# Side-chain preferences of a minibinder for a Peptidase C51 domain-containing protein

The site on this Peptidase C51 domain-containing protein posed a problem of mixed chemistry. Formed largely from loops, it placed tryptophan rings among polar side chains, backbone groups and charges of both signs. A helical binder had to cover nonpolar surface without stranding the neighboring polar groups.

Target sequence: MSTAKLPEALVEAALPEVGVTEVNSSNCGPRVDEYKAATWLNPKLGWPWCAAFVCWCVKQALTATGTKETKTFKRPRTAGAWDFENWSKAQDKSTSTKKPHRNDIQRGDIVVFKFSHIGIALSAPDAKGNVRTIEGNTDGAGSREGGAVLKKTRHVSKIRSRIRFTV

Starting binder sequence, 83 residues: SEEEEALEEYQDIIEDIRTNVDAFMRVRRQIRKTAKGEAEARRLIREAERELERLMRLARKRMKDKELFDRLFARMLREALSQ

Folding the sequences together gives this model.
């Protein structure tokens, strides 16, 4: 049986973006503005962009897999990290789980954090409960106000929910 | 416990409001520094206000006590604007 295509396509969209930075800590820049344009934000305004980055990656994943939007499946366009939970529940091609069991996180999941931040899982949790992620608008300390797309390590206890495409 | 979970959710909502109000204040300052005059600044600030309102409506859905949410948001925004 074939597996769902979108989870891996999401990771594949995100990986090349590692290292993208904003200009002068402004929450703006050529690529960063493209991420914000995937949402309802004015992309020229300096809004935090972690949710926008994930929206942009999903947009790329849909294109890469030939997946079309329908009346019951629309890509996320929200700038609110926690709003991804609302968005996911409305879609017939995704599932969401609050307070996921550590065995219920896998590569390609969208992970919503307790501190109003969001990313994409690269792996299942290791034995210590640590998940590798790709995140926008972060830094070496892992704040949501950093300036870059980076790979991070996050403990499952920081994860509020996970969202998974079923196609 | 149920009481610990409720407190954590309440704290998370407060932090989410603070995060978005702080973000709005940074956007507002950025507009004032870069706009080509007061008319453009006012227009862009109104647009940013509408974007903040949209973010807060989305966050409000997550809180059971809507009146408490509205009071917290109003207080935090007022405090930020007074600084």

All structures and outcomes were computational predictions, and none was tested experimentally.

The starting binder engaged the site through its first two helices. Binder A23, F24 and V27 on helix 1, and E51 and L55 on helix 2, surrounded target W47, while binder D12 and R62 lay against target W82. Every mutation below was made in the binder. Each mutant was built on and compared with the template, meaning the best design up to that point.

## D16S, F24M, V27A and R54W

Following D16S, F24M, V27A and R54W, the complex showed severely impaired predicted binding. In the template, binder D16 hydrogen-bonded to target S116, F24 and V27 lay against target W47, and R54 rested on target W40. The mutant had no reliable bound arrangement, so the loss could not be traced to one mutation. The template was retained.

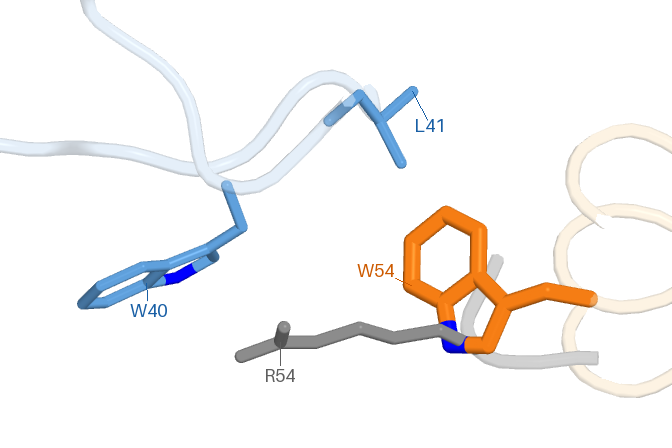
R54W beside target W40 and L41, with the old side chain in gray, the new one in orange and target residues in blue. In every panel, a dashed line is a polar contact in that particular model; only those that persist from model to model count as bonds in the text.

## A23M

Our calculations indicated that A23M disfavored complex formation. Methionine on helix 1 met target W47 and P48 just as alanine had, so the contacts alone did not explain the decline. A methyl group may already have filled the available space. Alanine was kept.

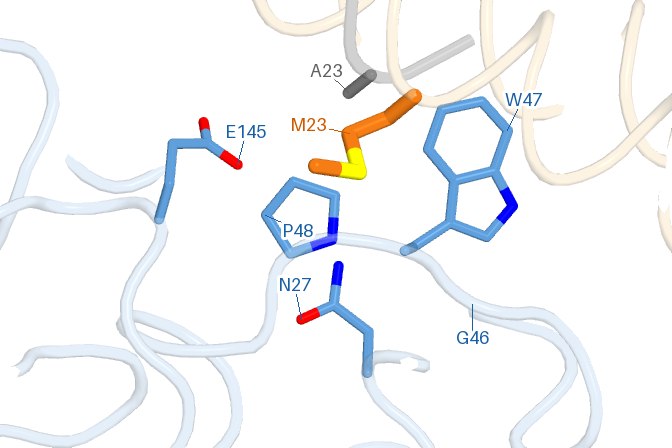
A23M near target N27, G46, W47, P48 and E145.

## F24M

The F24M variant was expected to bind far less tightly than the template. Phenylalanine had stacked its side chain against target W47, whereas with methionine the binder could not be placed dependably. Both residues are hydrophobic, which suggested a need for the flat, rigid ring, either to meet the indole or to support the binder's helices. This discarded mutation could by itself have accounted for the first mutant's result.

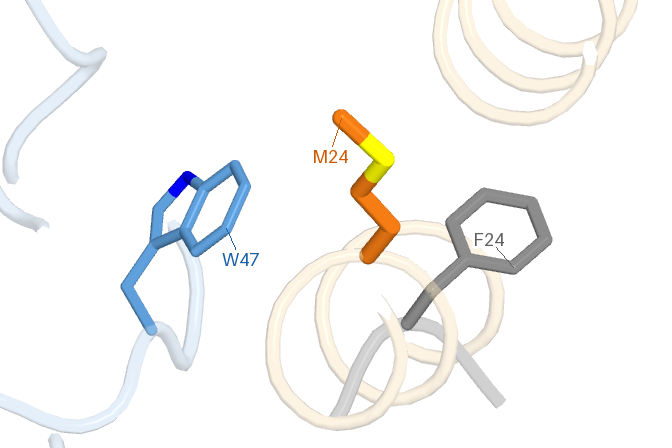
F24M beside target W47.

## E9D, D12V, R54F and L55V

Together, E9D, D12V, R54F and L55V were expected to weaken the complex greatly. Binder D9 kept the salt bridge to target R160 and added one to target K98, while V12 and F54 still met target W82 and W40, respectively. The clearest loss was on helix 2, where L55 had reached target W40, W47 and A79 but V55 only grazed target L41. Valine was plausibly too short, although its effect was not isolated. The set was dropped.

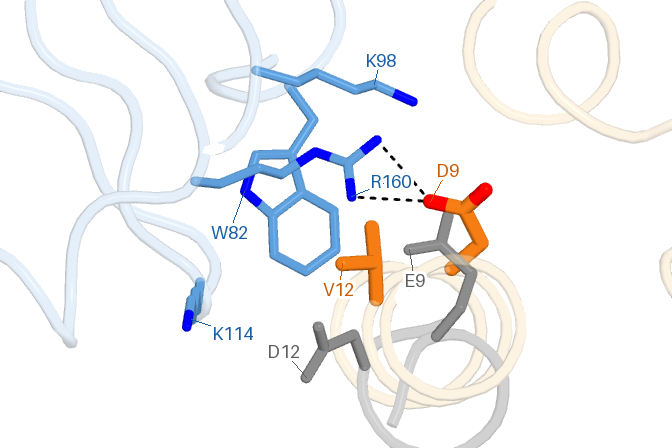
D12V and E9D near target W82, K98, K114 and R160.

## Q30Y

Carrying Q30Y, the binder was predicted to be about as strong as the template. Glutamine on helix 1 had hydrogen-bonded to the backbone of target S26 and G46. Tyrosine made no lasting contact, while binder L52 gained one with target W47. The lost bonds may have been worth little, as is common where water can replace them. Q30 remained.

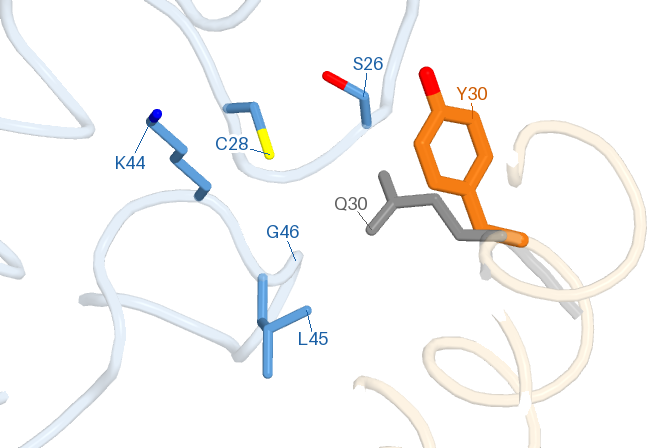
Q30Y near target S26, C28, K44, L45 and G46.

## A23G, I31R, L55H and K61E

The predicted affinity of the A23G, I31R, L55H and K61E variant decreased sharply, and no trustworthy complex emerged. Binder A23, I31 and L55 had supplied nonpolar contacts around target L45, W47 and W40, whereas K61 had only brushed target N86. Polar replacements in that patch and a helix-destabilizing glycine were all possible causes. None was carried forward.

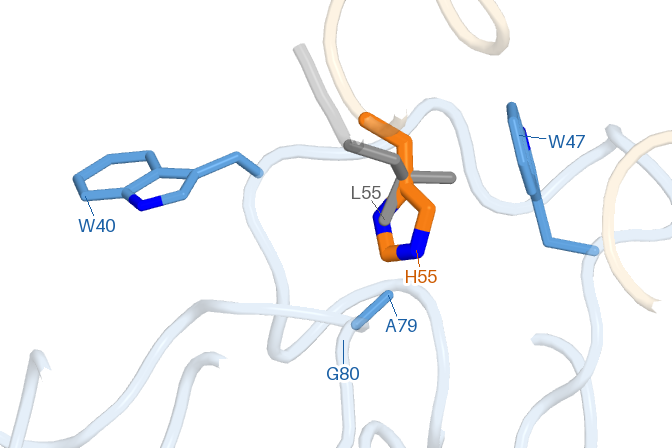
L55H near target W40, W47, A79 and G80.

## L55M

Following L55M, the complex showed improved predicted binding. Leucine had touched target W40, W47 and A79, while methionine lay against W40 alone. Helix 1 contacts also changed: binder E15 gained contact with target W82 and a hydrogen bond to the backbone of target S116, and binder T19 settled against S116. The binder lost its E9 salt bridge to target R160 and its D16 hydrogen bond to target S116.

Local contacts did not explain the gain, but the flexible, unbranched side chain may have let the helices seat more favorably. This mutant became the template.

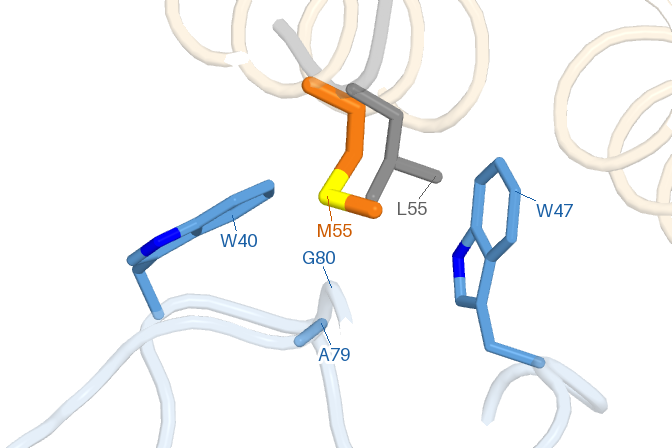
L55M near target W40, W47, A79 and G80.

## M55W

Our calculations indicated that M55W disfavored complex formation. Tryptophan met target P48 and A79 instead of W40. Binder D16 regained its bond to target S116, but E15 lost its contacts with target W82 and S116, and D12 lost a salt bridge to target R160. The bulky indole may have disturbed the seating that methionine allowed, and M55 was kept.

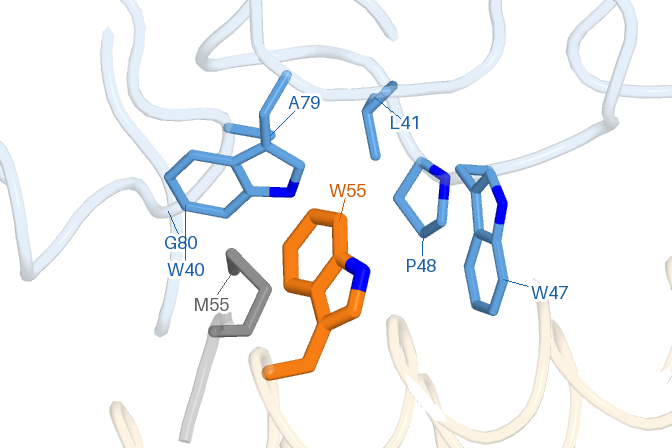
M55W among target W40, L41, W47, P48, A79 and G80.

## F24L, I31V, E47D and R54I

The F24L, I31V, E47D and R54I variant was expected to bind much less tightly than the template. Binder L24 still met target W47, and I54 met target W40. However, V31 scarcely reached target L45, and D47 kept the hydrogen bond to target N42 without the accompanying packing. Binder L58 also left target W40, and R62 lost a salt bridge to target D83. Shorter side chains and the missing ring at position 24 may have loosened the fit together. The set was rejected.

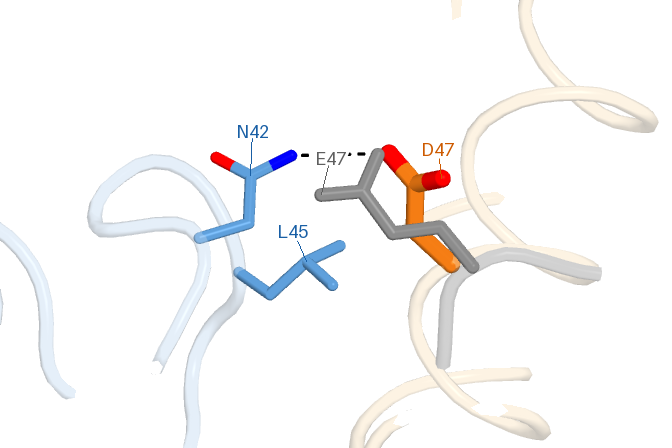
E47D beside target N42 and L45.

## E51Q

E51Q was expected to leave the complex essentially unchanged. Like glutamate, glutamine on helix 2 lay against target W40, L41 and W47 and hydrogen-bonded to W47. It exchanged a backbone hydrogen bond with target N42 for packing against that residue. Shape and hydrogen bonding thus appeared to matter more than charge. The template stayed as it was.

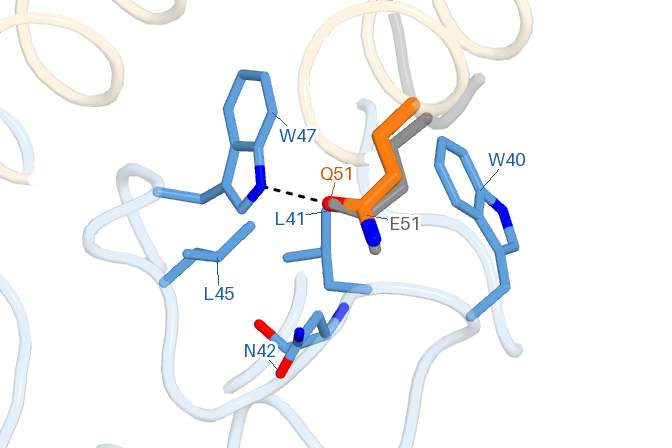
E51Q among target W40, L41, N42, L45 and W47.

## V27H, L52V, R54F and K61H

Carrying V27H, L52V, R54F and K61H, the binder was predicted to be far weaker than the template. It shifted on the target, and binder positions 23, 27 and 52 all lost touch with target W47. Binder F54 met target L41 instead of W40, and E15 left target W82 and S116. New contacts, including a hydrogen bond from binder H27 to the target G46 backbone and packing of H61 on target W82, did not compensate. Uncovering W47 was a plausible cause, and the set was discarded.

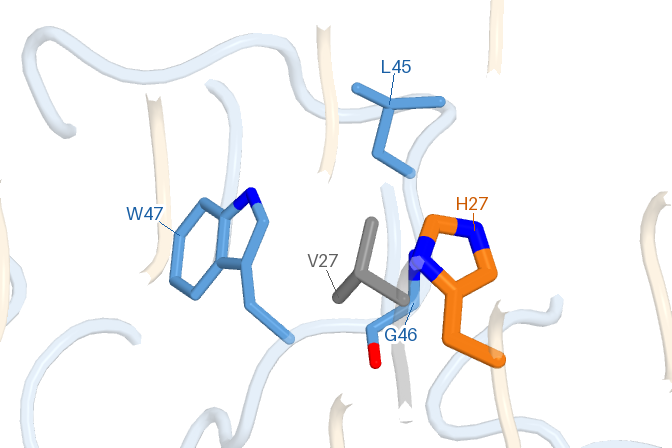
V27H beside target L45, G46 and W47.

## D16E, E51Q, M63Y and S82A

The predicted affinity of the D16E, E51Q, M63Y and S82A variant increased. Binder E16 lay against target W82, as aspartate had. Q51 kept the hydrogen bonds to target N42 and W47 and added packing on N42. Y63, in a binder loop, grazed target W82, which methionine had not reached, and binder R62 gained a hydrogen bond to target N86. Neither serine nor alanine at binder position 82, on helix 3, made lasting target contact.

Glutamate and alanine favor helices more than aspartate and serine, which may have helped. No mutation could be credited individually, and E51Q alone had been neutral. All four entered the new template.

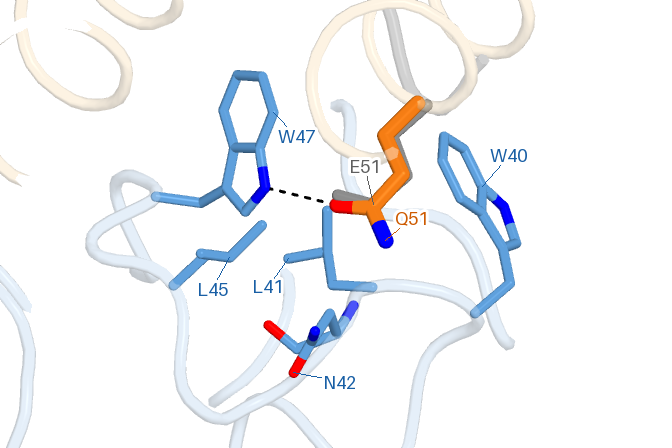
E51Q among target W40, L41, N42, L45 and W47.

## E15D

Following E15D, the complex showed roughly unchanged predicted binding. The shorter aspartate made only marginal contact with target W82 and lost the hydrogen bond to the target S116 backbone. Binder R62 also lost its bond to target N86. These interactions appeared dispensable, which cautioned against crediting the earlier gains to them. E15 was retained.

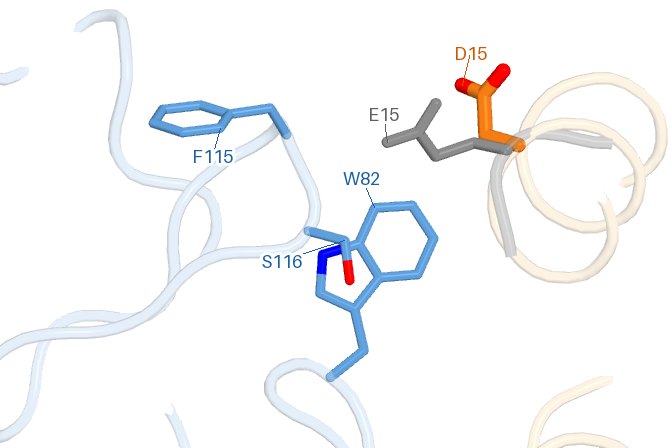
E15D near target W82, F115 and S116.

## E16L, M55F, L58M and R62N

Our calculations indicated that E16L, M55F, L58M and R62N together disfavored complex formation. Binder L16 still met target W82. F55 extended the methionine's contacts with target W40 and W47 to L41, A79 and G80, and M58 added target D83 to its contact with W40. N62 kept only the hydrogen bond to target N86, giving up arginine's contacts with W82 and D83. Wider contact at position 55 thus did not ensure a better design, although the cause was not isolated. The set was dropped.

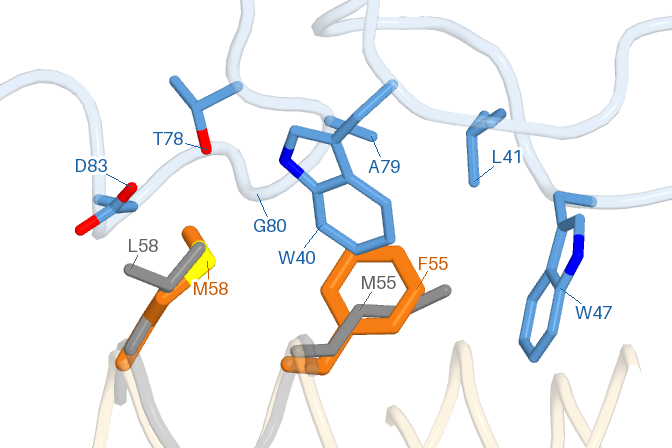
M55F and L58M near target W40, L41, W47, A79, G80 and D83.

## A23S, Q30A, Q51L and L58V

The A23S, Q30A, Q51L and L58V variant was expected to bind less tightly than the template. Binder S23 preserved alanine's contacts, A30 lost its bonds to the target backbone, and V58 met target D83 instead of W40. L51 still lay against target W40, L41 and W47 but could not hydrogen-bond to N42 or W47. Since the bonds at position 30 had seemed dispensable, unsatisfied polar groups near position 51 were a likelier, though unproven, cause. The template was kept.

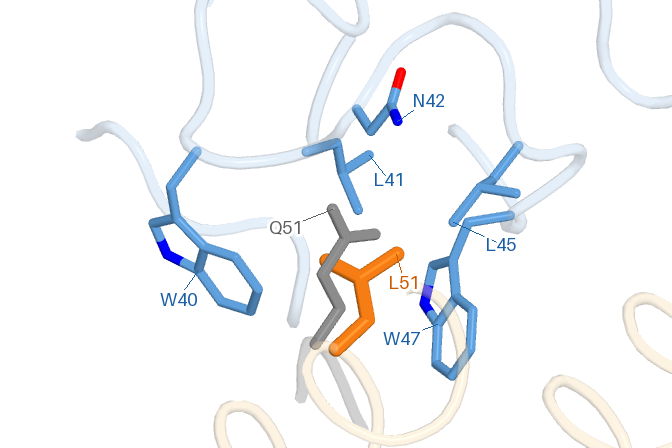
Q51L among target W40, L41, N42, L45 and W47.

## Q11E, I14V, F24Y and Q51E

Q11E, I14V, F24Y and Q51E were together expected to leave the complex about as stable as before. Binder positions 11 and 14 made no lasting target contact in either form. Y24 met target W47 as phenylalanine had, and E51 kept the hydrogen bonds to target N42 and W47. The result was consistent with a preference for a ring at position 24 and indifference to charge at 51. The set was not adopted.

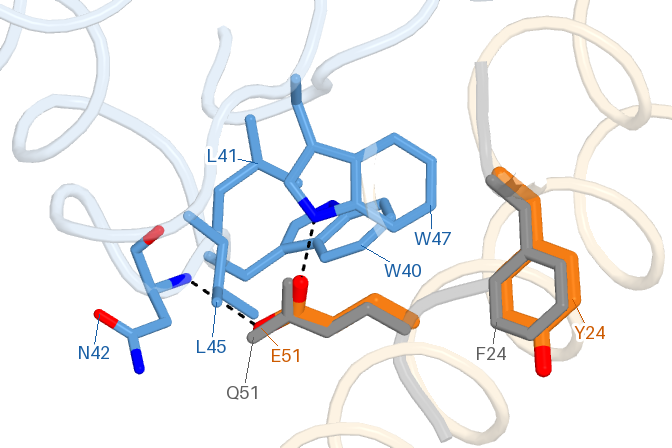
Q51E and F24Y near target W40, L41, N42, L45 and W47.

## E15Q, V27A, E47D and A48V

Carrying E15Q, V27A, E47D and A48V, the binder was predicted to be much weaker than the template. Binder Q15 stayed on target W82 but bonded to the backbone of target K114 instead of S116. Where V27 had covered target L45, G46 and W47, alanine only skimmed the last two. Binder D47 and Q51 both lost packing on target N42. Fuller contact of binder V48 with target L45 and W47 did not offset these changes. Thinner coverage of this target loop probably contributed, and the set was rejected.

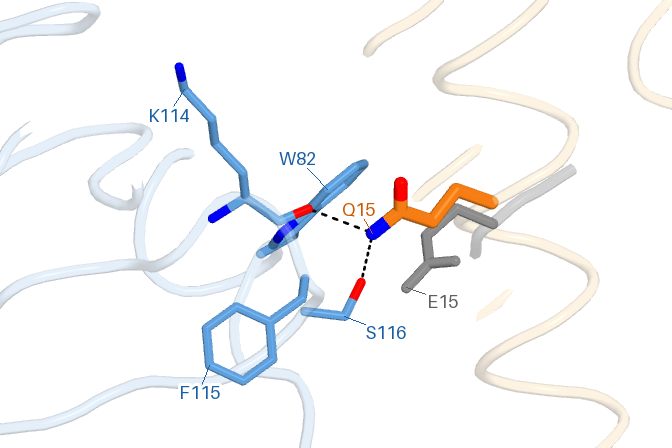
E15Q near target W82, K114, F115 and S116.

## R62L

The predicted affinity of the R62L variant was approximately maintained. Leucine at the end of helix 2 still lay against target W82 and N86, but lacked arginine's hydrogen bonds to them and its salt bridge to target D83. It also removed a positive charge close to target R160, and relief of that repulsion may have balanced the losses. R62 was kept.

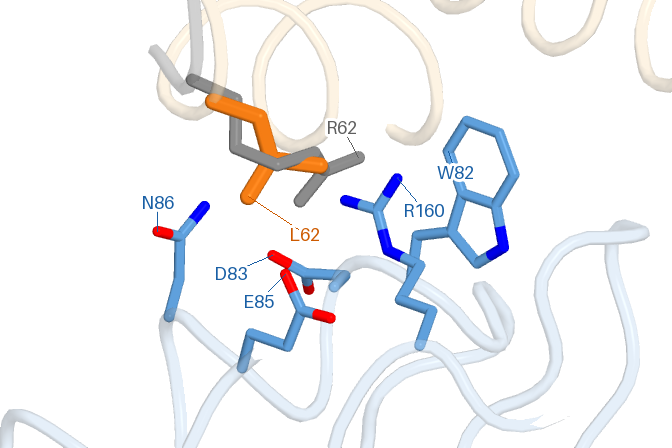
R62L near target W82, D83, E85, N86 and R160.

## The final design

The best design overall carried L55M together with D16E, E51Q, M63Y and S82A. It was predicted to bind far better than the starting binder, with a confidently modelled interface.

Final binder sequence: SEEEEALEEYQDIIEEIRTNVDAFMRVRRQIRKTAKGEAEARRLIREAERQLERMMRLARKRYKDKELFDRLFARMLREALAQ

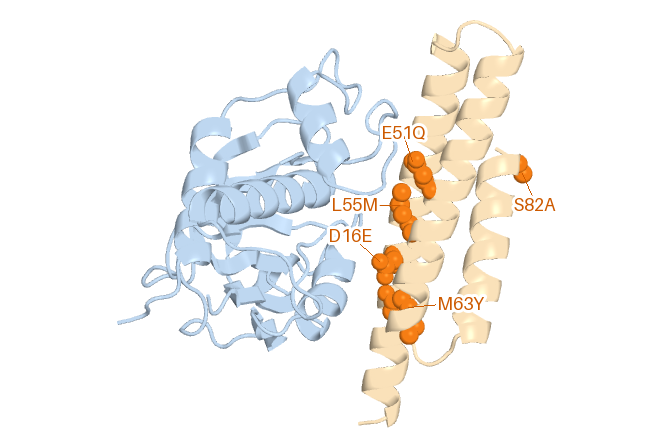
The whole final complex, with the target in pale blue, the binder in pale orange and side chains that differ from the start as orange spheres.

## What the target wants from a binder

The predictions favored close, well-sized packing around target W40 and W47. Single mutations gave the clearest evidence: binder position 23 preferred alanine to methionine, and position 55 preferred methionine to leucine or tryptophan. Position 24 appeared to need an aromatic ring, with phenylalanine far ahead of methionine and tyrosine tolerated in combination. Position 51 accepted glutamate or glutamine, either of which could both pack and hydrogen-bond near target N42 and W47.

Combined mutants suggested, less firmly, keeping binder V27 and I31 against target L45, E47 against target N42, and R54 and L58 against target W40. Binder D12, E15, E16 and R62 covered target W82, but the polar bonds at positions 15 and 62, like those at 30, could be lost at little predicted cost.

Overall, the predictions argued against extra bulk at binder positions 23 and 55, loss of the ring at 24 and, more tentatively, shortened or polar replacements for the nonpolar side chains surrounding target W47.